# Fitting a minibinder to the loops of a ricin B lectin domain

Protein loops pose an awkward chemical problem for a helical binder. They can expose greasy side chains right beside backbone groups that need water or a hydrogen-bonding partner, so the binder must cover one without stranding the other. Here the site is a mostly looped surface, mixing leucines and prolines with charged residues, on a ricin B lectin domain-containing protein from Orbiliaceae. All structures and binding outcomes below come from computational prediction, not experiment.

Target sequence, possibly one domain of the protein: MSLGNGKYFILYETNGDVRQVSRGRVEDLSLGPKSIFVLHQGQKANSWTLENKSNGSVSLESALAPSGVYRDNTGPFAFPLPNLAVSLGWKLEKVNGSDNQQYIITTKDGSLAWTVSDKSGFNGDYVLLQPKDGSSKQVFTFVKDLNDYYENYFVSEASRNPEREGDRVPQSQFGYRRKGRGQRYCD

Starting binder, 65 residues: RSFEEELEEMYRLALEMAKNPGVSEAKKRYVRRSLRYELEKHRGRPFSGRMEELIAEIVEYLEQQ

Computed backbone of the complex, before any changes:
């Protein structure tokens, strides 16, 4: 059975360790494609929005940026400007015999797969596109996210990137709920 | 492609998205913020006349928001 529409964490498991797969925790605000990483151990990220498409592919979107293939074919990227992608969306191939929701994430033609690389950066290990090779570096676990941090993510990112005349507005927004600092963020 | 040509493509697509009524307000806010960041990042860089015209259009648009 395929994954249903919804929000998921994408996880990479190795030797009992579990790390999240996401856009970088530190990104500039440029409009260019955003790399995907296996984050450092213990780091948390927002979930991905998964939507099934009628052609059997899925979209995977992070912070309103759909993911896909860039013209250099080097890796999956999230695209703030979707029209920069040469292809958006993926195919999910379930790993046989898996008790977890484990998948290989491929381009729509199946020729390349999300692959954890040995290249490390500030945010973690880069995810690249490589031919399918059957290795564990191409296997990812999807876990349903039952929480919704979507709006808070955007408010927090805006607050961290001050403009010259920074909108240092106190983030006590006008909603009716008062929860801890992690609930509604105008910040 | 040159660096300027790549930026021009990105800026045109971003402006189109920001003006598109079919795009969510959350996405438009993100794109406008990114455009302001881009303009500040490249302040003073010599661009072609065509790129300077596009930048002026973006500045005018952002000032009306």
């Amino acid at each position: 059975m395929s994954l249903g529409n919804g929000k998921y964490f994408i996880l990479y498991e190795t030797n009992g360790d579990v790390r999240q797969v996401s856009r970088g925790r530190v990104e500039d605000l440029s409009l260019g494609p955003k790399s995907i990483f296996v984050l450092h151990q213990g780091q948390k990220a927002n979930s991905w929005t998964l939507e099934n498409k009628s052609n059997g592919s899925v979209s995977l979107e992070s912070a309103l940026a759909p993911s896909g293939v860039y013209r250099d074919n080097t890796g999956p990227f999230a695209f703030p400007l979707p029209n920069l992608a040469v292809s958006l969306g993926w195919k999910l191939e379930k790993v046989n015999g898996s008790d977890n929701q484990q998948y290989i994430i491929t381009t729509k033609d199946g020729s390349l797969a999300w692959t954890v690389s040995d290249k490390s950066g500030f945010n973690g290990d880069y995810v690249l596109l490589q031919p399918k090779d059957g290795s564990s570096k191409q296997v990812f676990t999807f876990v349903k996210d039952l929480n919704d941090y979507y709006e808070n993510y955007f408010v927090s990112e805006a607050s961290r990137n001050p403009e010259r005349e920074g909108d240092r507005v106190p983030q006590s927004q006008f909603g009716y709920r008062r929860k801890g600092r992690g609930q509604r963020y105008c910040d | 492609r040159s660096f300027e040509e790549e930026l021009e493509e990105m800026y045109r697509l971003a402006l189109e998205m920001a003006k598109n009524p079919g795009v969510s307000e959350a996405k438009k806010r993100y794109v406008r913020r990114s455009l302001r960041y881009e303009l500040e990042k490249h302040r003073g860089r010599p661009f072609s006349g065509r790129m300077e015209e596009l930048i002026a259009e973006i500045v005018e648009y952002l000032e009306q928001q």

In the starting model, binder helix 1 lies across target L31, the P82–L84 region and R71, while helix 2 meets target D28–L31, L64 and P80. Each trial edits the current lead and is compared with it. Edits always refer to the binder.

## Trial 1: R33Y

Binder R33, in helix 2, only grazes target L29, F154 and A158. With tyrosine here, the predicted effect is negative, and the starting design remains the current lead. The ring rests against target L29 as the binder shifts, but this apparently does not make up for losing a flexible, charged side chain.

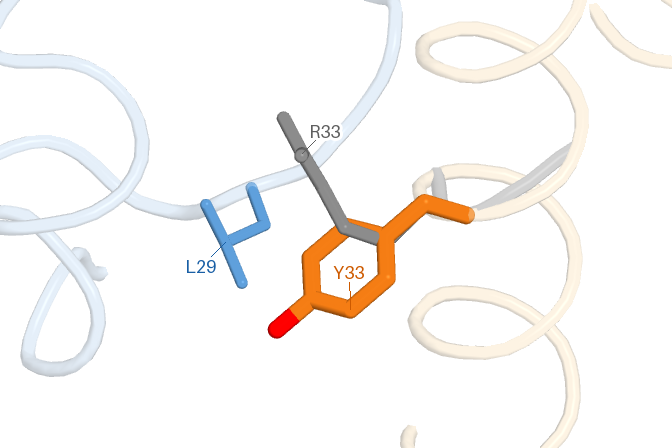
R33Y beside target L29, with the old side chain gray, the new one orange and target residues blue, as in all close-ups. Throughout, dashed lines are the polar contacts of just the one model drawn; the discussion ignores those that don't recur across predictions.

## Trial 2: E38D and E40M

In helix 2, binder E38 lies against target S30 and hydrogen-bonds to the backbone of target L31, while E40 has no stable partner. The pair has a negative predicted effect and is dropped. The variant cannot be placed reliably on the target, so its contacts are unknown and neither edit can be singled out.

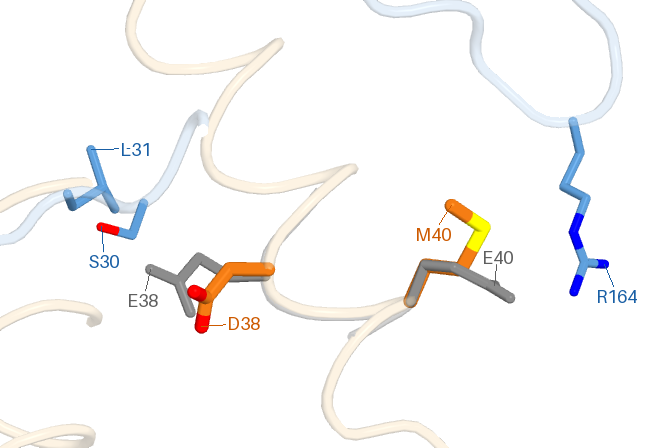
E38D and E40M laid onto the earlier pose, with target S30, L31 and R164.

## Trial 3: L13Y and A26E

Binder L13, in helix 1, contacts target N83 and L84, and A26, in helix 2, just reaches target L64. The predicted effect is positive, and this variant becomes the current lead.

Binder Y13 now lies on target L81 and N83, and E26 on target L64. The accompanying shift moves binder R1 away from the like-charged target R71, although binder E9 and M17 lose packing. Longer side chains and reduced repulsion could both help, but the credit cannot be divided.

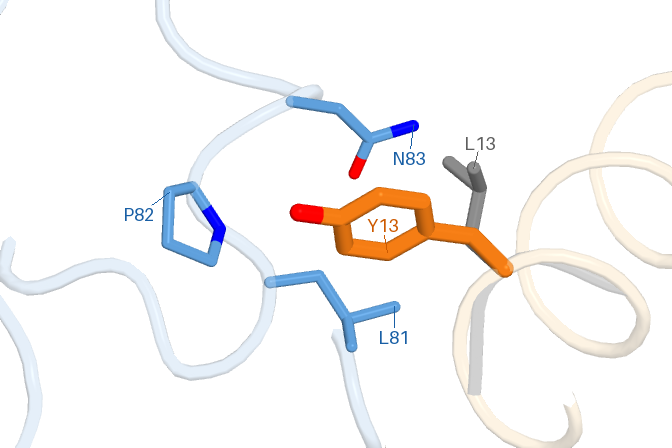
L13Y with target L81, P82 and N83.

## Trial 4: E26F

Binder E26 sits against target L64. Phenylalanine in its place has a strongly negative predicted effect and is discarded. The ring still contacts that leucine, but the binder moves and its R1 again approaches target R71. A neighbouring leucine evidently does not guarantee that a bulky hydrophobic group will suit the position.

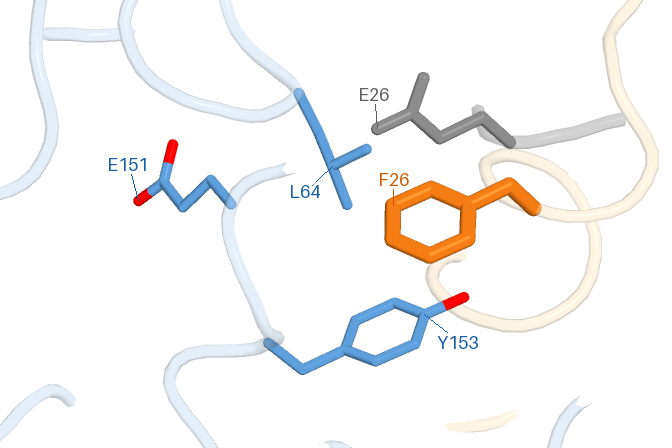
E26F with target L64, E151 and Y153.

## Trial 5: M10L and E38Q

Binder M10, in helix 1, spans target L31, L81 and L84, while E38 contacts target S30 and L31, including its backbone hydrogen bond. Together the edits have a large negative predicted effect, leaving the current lead unchanged.

Binder L10 misses target L84, and Q38 keeps only target S30. Binder Y37 also loses target D28, and R1 nears target R71. A loosened hold on the target's D28–L31 loop may be responsible, through either edit.

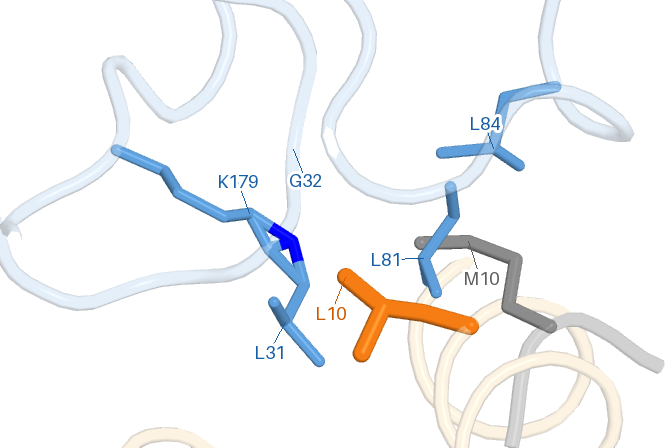
M10L with target L31, G32, L81 and L84.

## Trial 6: Y30F and S34D

In helix 2, binder Y30 hydrogen-bonds to target R23 and covers P80. Binder S34 bonds to the backbone of target L29 and touches target L31. The predicted effect is strongly negative, and neither edit is kept.

No dependable binding pose emerges. Phenylalanine lacks the hydroxyl for the arginine bond, and aspartate would bring a charge close to the target backbone, so either could be at fault.

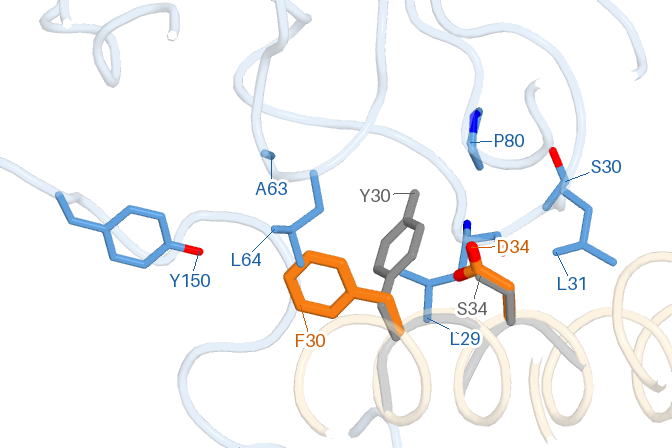
Y30F and S34D laid onto the earlier pose, with target L29, S30, L31 and P80.

## Trial 7: S34G

This edit removes the binder serine that bonds to the target L29 backbone and contacts target L31. Its predicted effect is positive, making the variant the current lead.

Binder G34 only brushes these leucines, and binder M10, A14 and E38 each give up some packing. The contacts do not explain the gain. Possibly the missing side chain lets helix 2 settle more comfortably against the loop.

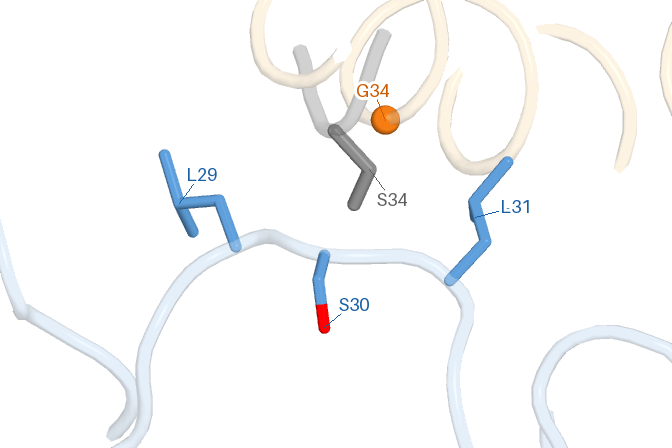
S34G with target L29, S30 and L31.

## Trial 8: Y13L and R33Y

Binder Y13 now covers target L81, P82 and N83, and R33 contacts target L29. For this pair the predicted effect is negative, so the current lead stands.

Binder L13 returns to target N83 and L84, Y33 finds no lasting partner, and binder Y30 loses its bond to target R23. Since R33Y was unfavorable alone, the result does not establish that position 13 needs tyrosine.

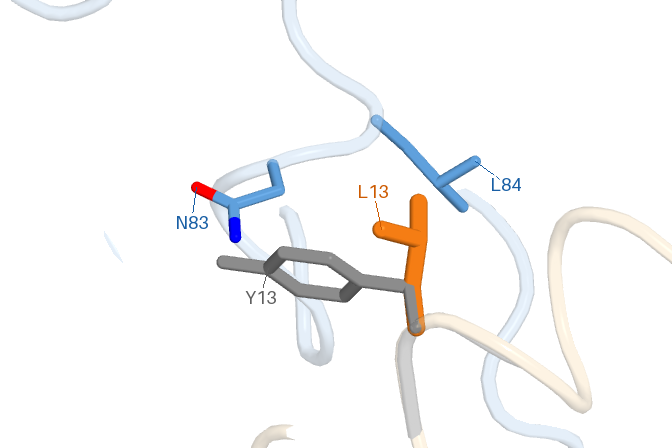
Y13L with target N83 and L84.

## Trial 9: M10Q and E26M

Binder M10 contacts target L31 and L81, and E26 contacts target L64. The edits are set aside after a negative predicted effect.

Binder Q10 moves to target L81 and L84, M26 stays on target L64, and binder E9 gains a salt bridge to target R71. A polar amide among leucines may be costly, or position 26 may again miss its glutamate.

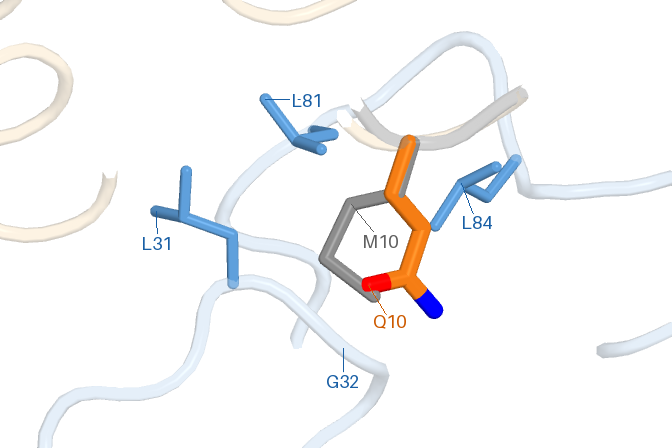
M10Q with target L31, G32, L81 and L84.

## Trial 10: R1M, M10I and G44H

Binder R1 and G44, both in loops, have no persistent contacts, while M10 lies on target L31 and L81. A positive predicted effect carries all three edits into the current lead.

Binder M1 skims target R71, I10 contacts target L81 and L84, and H44 meets target Y176. Binder E9 pairs with target R71, and Y13 trades target L81 for L84. Removing a positive charge near that arginine while keeping position 10 hydrophobic plausibly helps, though no edit is isolated.

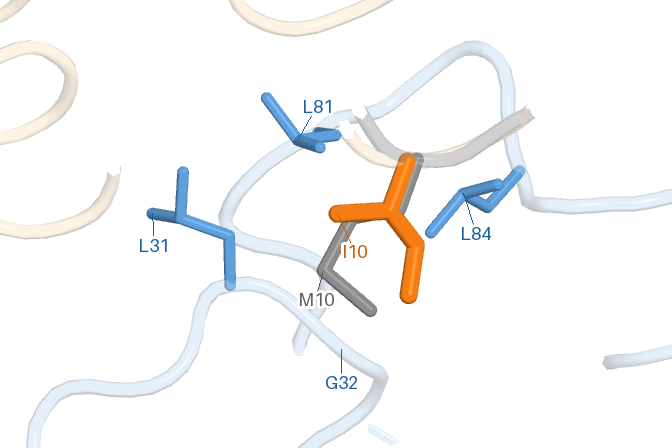
M10I with target L31, G32, L81 and L84.

## Trial 11: E16S and E40L

Binder E16, in helix 1, lightly touches target N83, as E40 does target S172. Replacing both has a negative predicted effect, and the glutamates stay. Neither new residue holds a contact. The losses look too minor to explain the outcome, though reduced negative charge near an arginine-rich target might matter.

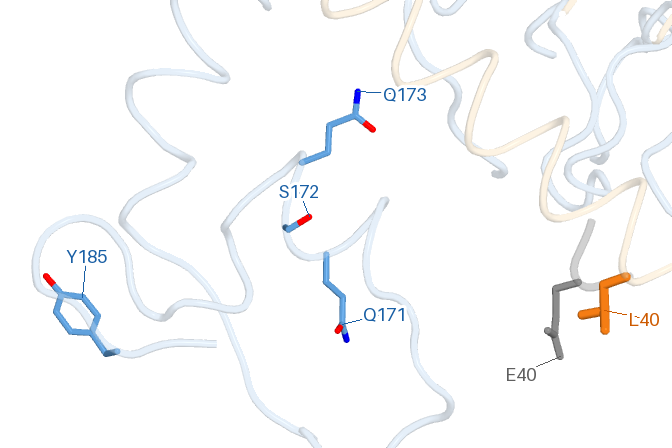
E40L with target Q171, S172, Q173 and Y185.

## Trial 12: R43Y and F47Y

Binder loop residues R43 and F47 have no regular contact with the target. The predicted effect is neutral, and the current lead is retained. Neither tyrosine engages the target, which probably accounts for the indifference.

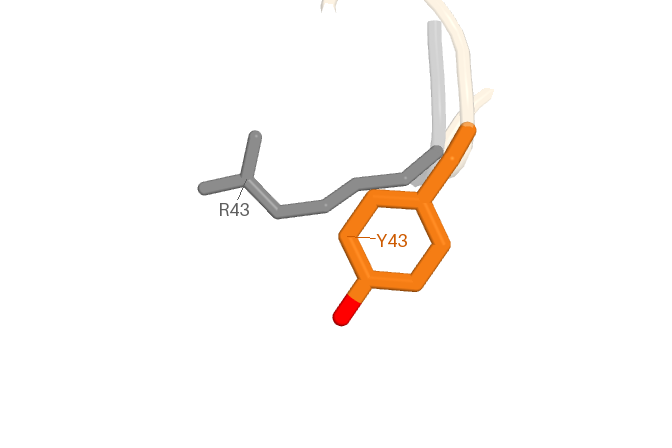
R43Y, with no target residue close enough to draw.

## Trial 13: A14G and E38T

Binder A14, in helix 1, touches target L81, and E38 still contacts target S30 and bonds to the target L31 backbone. Here the predicted effect is positive, and both edits enter the current lead.

The smaller residues make only glancing contact with the same partners, while binder L35 gains packing on target L31. Trimming may let the helices reseat, with that leucine contact compensating for the lost hydrogen bond.

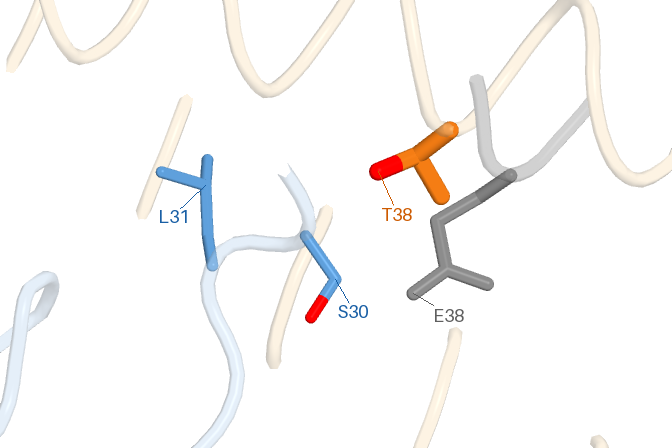
E38T with target S30 and L31.

## Trial 14: G22A and G49P

Neither binder G22, in a loop, nor G49, in helix 3, steadily touches the target. The predicted effect is neutral, and the pair is not adopted. Both replacements restrict the backbone but make no lasting contact, suggesting tolerant positions.

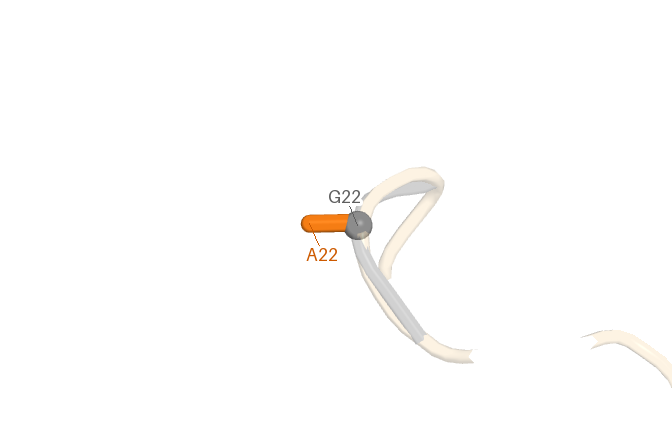
G22A, with no target residue within drawing range.

## Trial 15: Y13G, M17A and Y37F

Binder Y13 contacts target N83 and L84, M17 in helix 1 covers target P82, and Y37 in helix 2 lies along target D28, L29 and S30. The predicted effect is negative and large, so all three original residues remain.

Binder G13 and A17 scarcely reach the target, F37 loses target D28, and binder Y30 no longer bonds to target R23. Stripping packing from helix 1 is a likely cause, though the missing tyrosine hydroxyl may contribute.

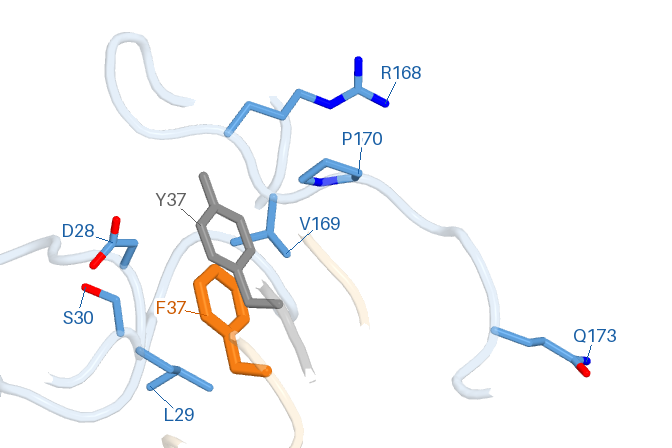
Y37F with target D28, L29, S30 and nearby residues.

## Trial 16: R29E and T38E

In helix 2, binder R29 lacks a steady partner and T38 grazes target S30 and L31. With a neutral predicted effect, the edits are not taken up.

Binder E29 stays unengaged, while E38 recovers its bond to the target L31 backbone and I10 gains that leucine. Unless the edits offset each other, this bond is optional here, and threonine may not explain the gain in trial 13.

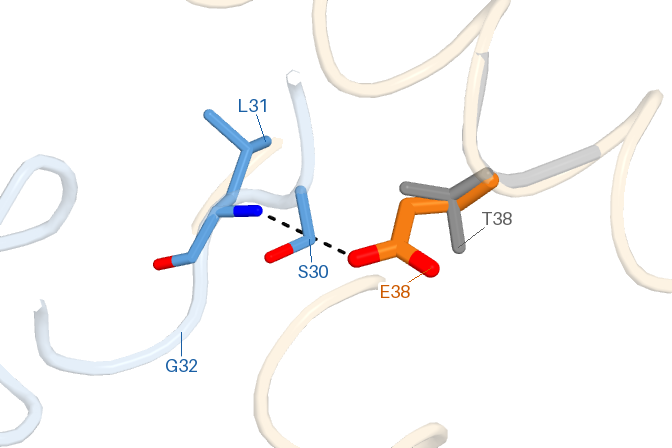
T38E with target S30, L31 and G32.

## Trial 17: G22A

Binder G22, which has no stable target contact, is now edited alone. The predicted effect is again neutral, and glycine stays. Alanine makes no steady contact either, implying that trial 14 did not conceal opposing effects.

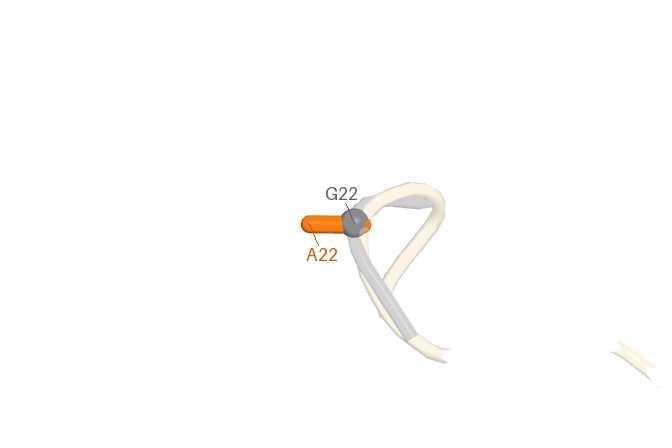
G22A, with no target residue near enough to show.

## Trial 18: E6K, L35I and E40I

Binder E6, in helix 1, forms a salt bridge with target R71. In helix 2, L35 contacts target L31 and E40 has no steady partner. The combination has a negative predicted effect and is not kept.

Binder K6 loses the bridge, I35 only skims target L31, and I40 stays unengaged. Charge reversal beside an arginine is a natural suspect, but poorer leucine packing could also matter.

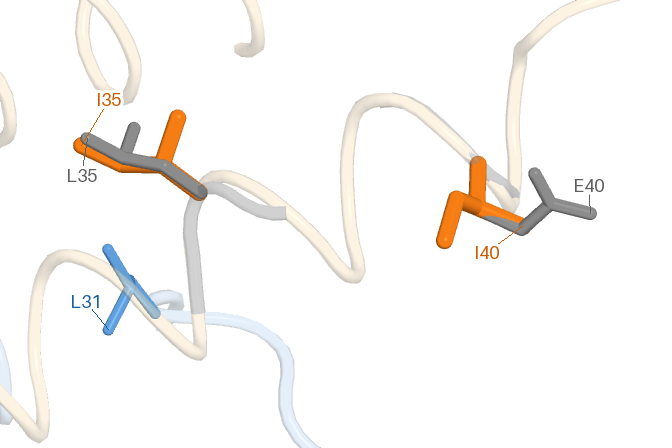
L35I and E40I with target L31.

## What this target wants from a binder

The best design comes from trial 13 and carries R1M, M10I, L13Y, A14G, A26E, S34G, E38T and G44H. Its predicted binding is much better than the start's, with a confidently modelled interface.

Final sequence: MSFEEELEEIYRYGLEMAKNPGVSEEKKRYVRRGLRYTLEKHRHRPFSGRMEELIAEIVEYLEQQ

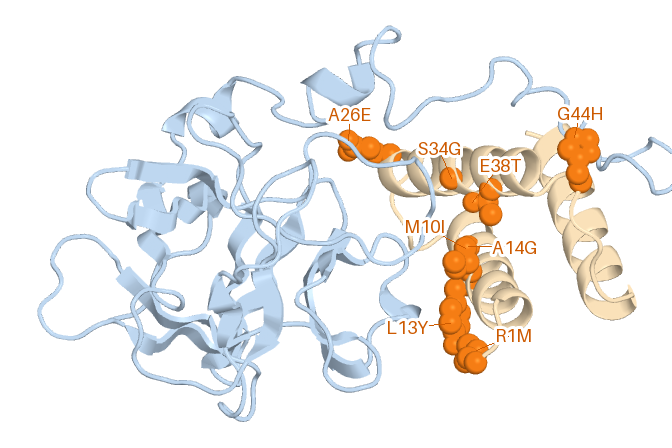
The final complex, with the target pale blue, the binder pale orange and side chains that differ from the start as orange spheres.

The predictions favor hydrophobic or aromatic cover for target L81–L84, supplied by binder I10, Y13, M17 and V31, with acidic E6 and E9 facing target R71. On helix 2, they favor binder Y30 against target R23 and P80, L35 on target L31, and Y37 along target D28–S30. Glycine suits binder position 34 and is accommodated at 14, while 38 accepts threonine or glutamate. Beside target L64, binder E26 fares better than phenylalanine.

Other modelled contacts were not directly tested. Binder K27 bonds to the backbone of target L64 and P80, K41 and E52 form salt bridges with target D28 and R178, respectively, and binder R36, R45, F47 and I55 engage the target's Y176–R181 stretch.

The predictions argue against phenylalanine at binder position 26 and tyrosine at 33. From combined edits, and so less certainly, they discourage positive charge near target R71, shrinking binder positions 13 and 17, removing the hydroxyls at 30 and 37, and making 40 hydrophobic.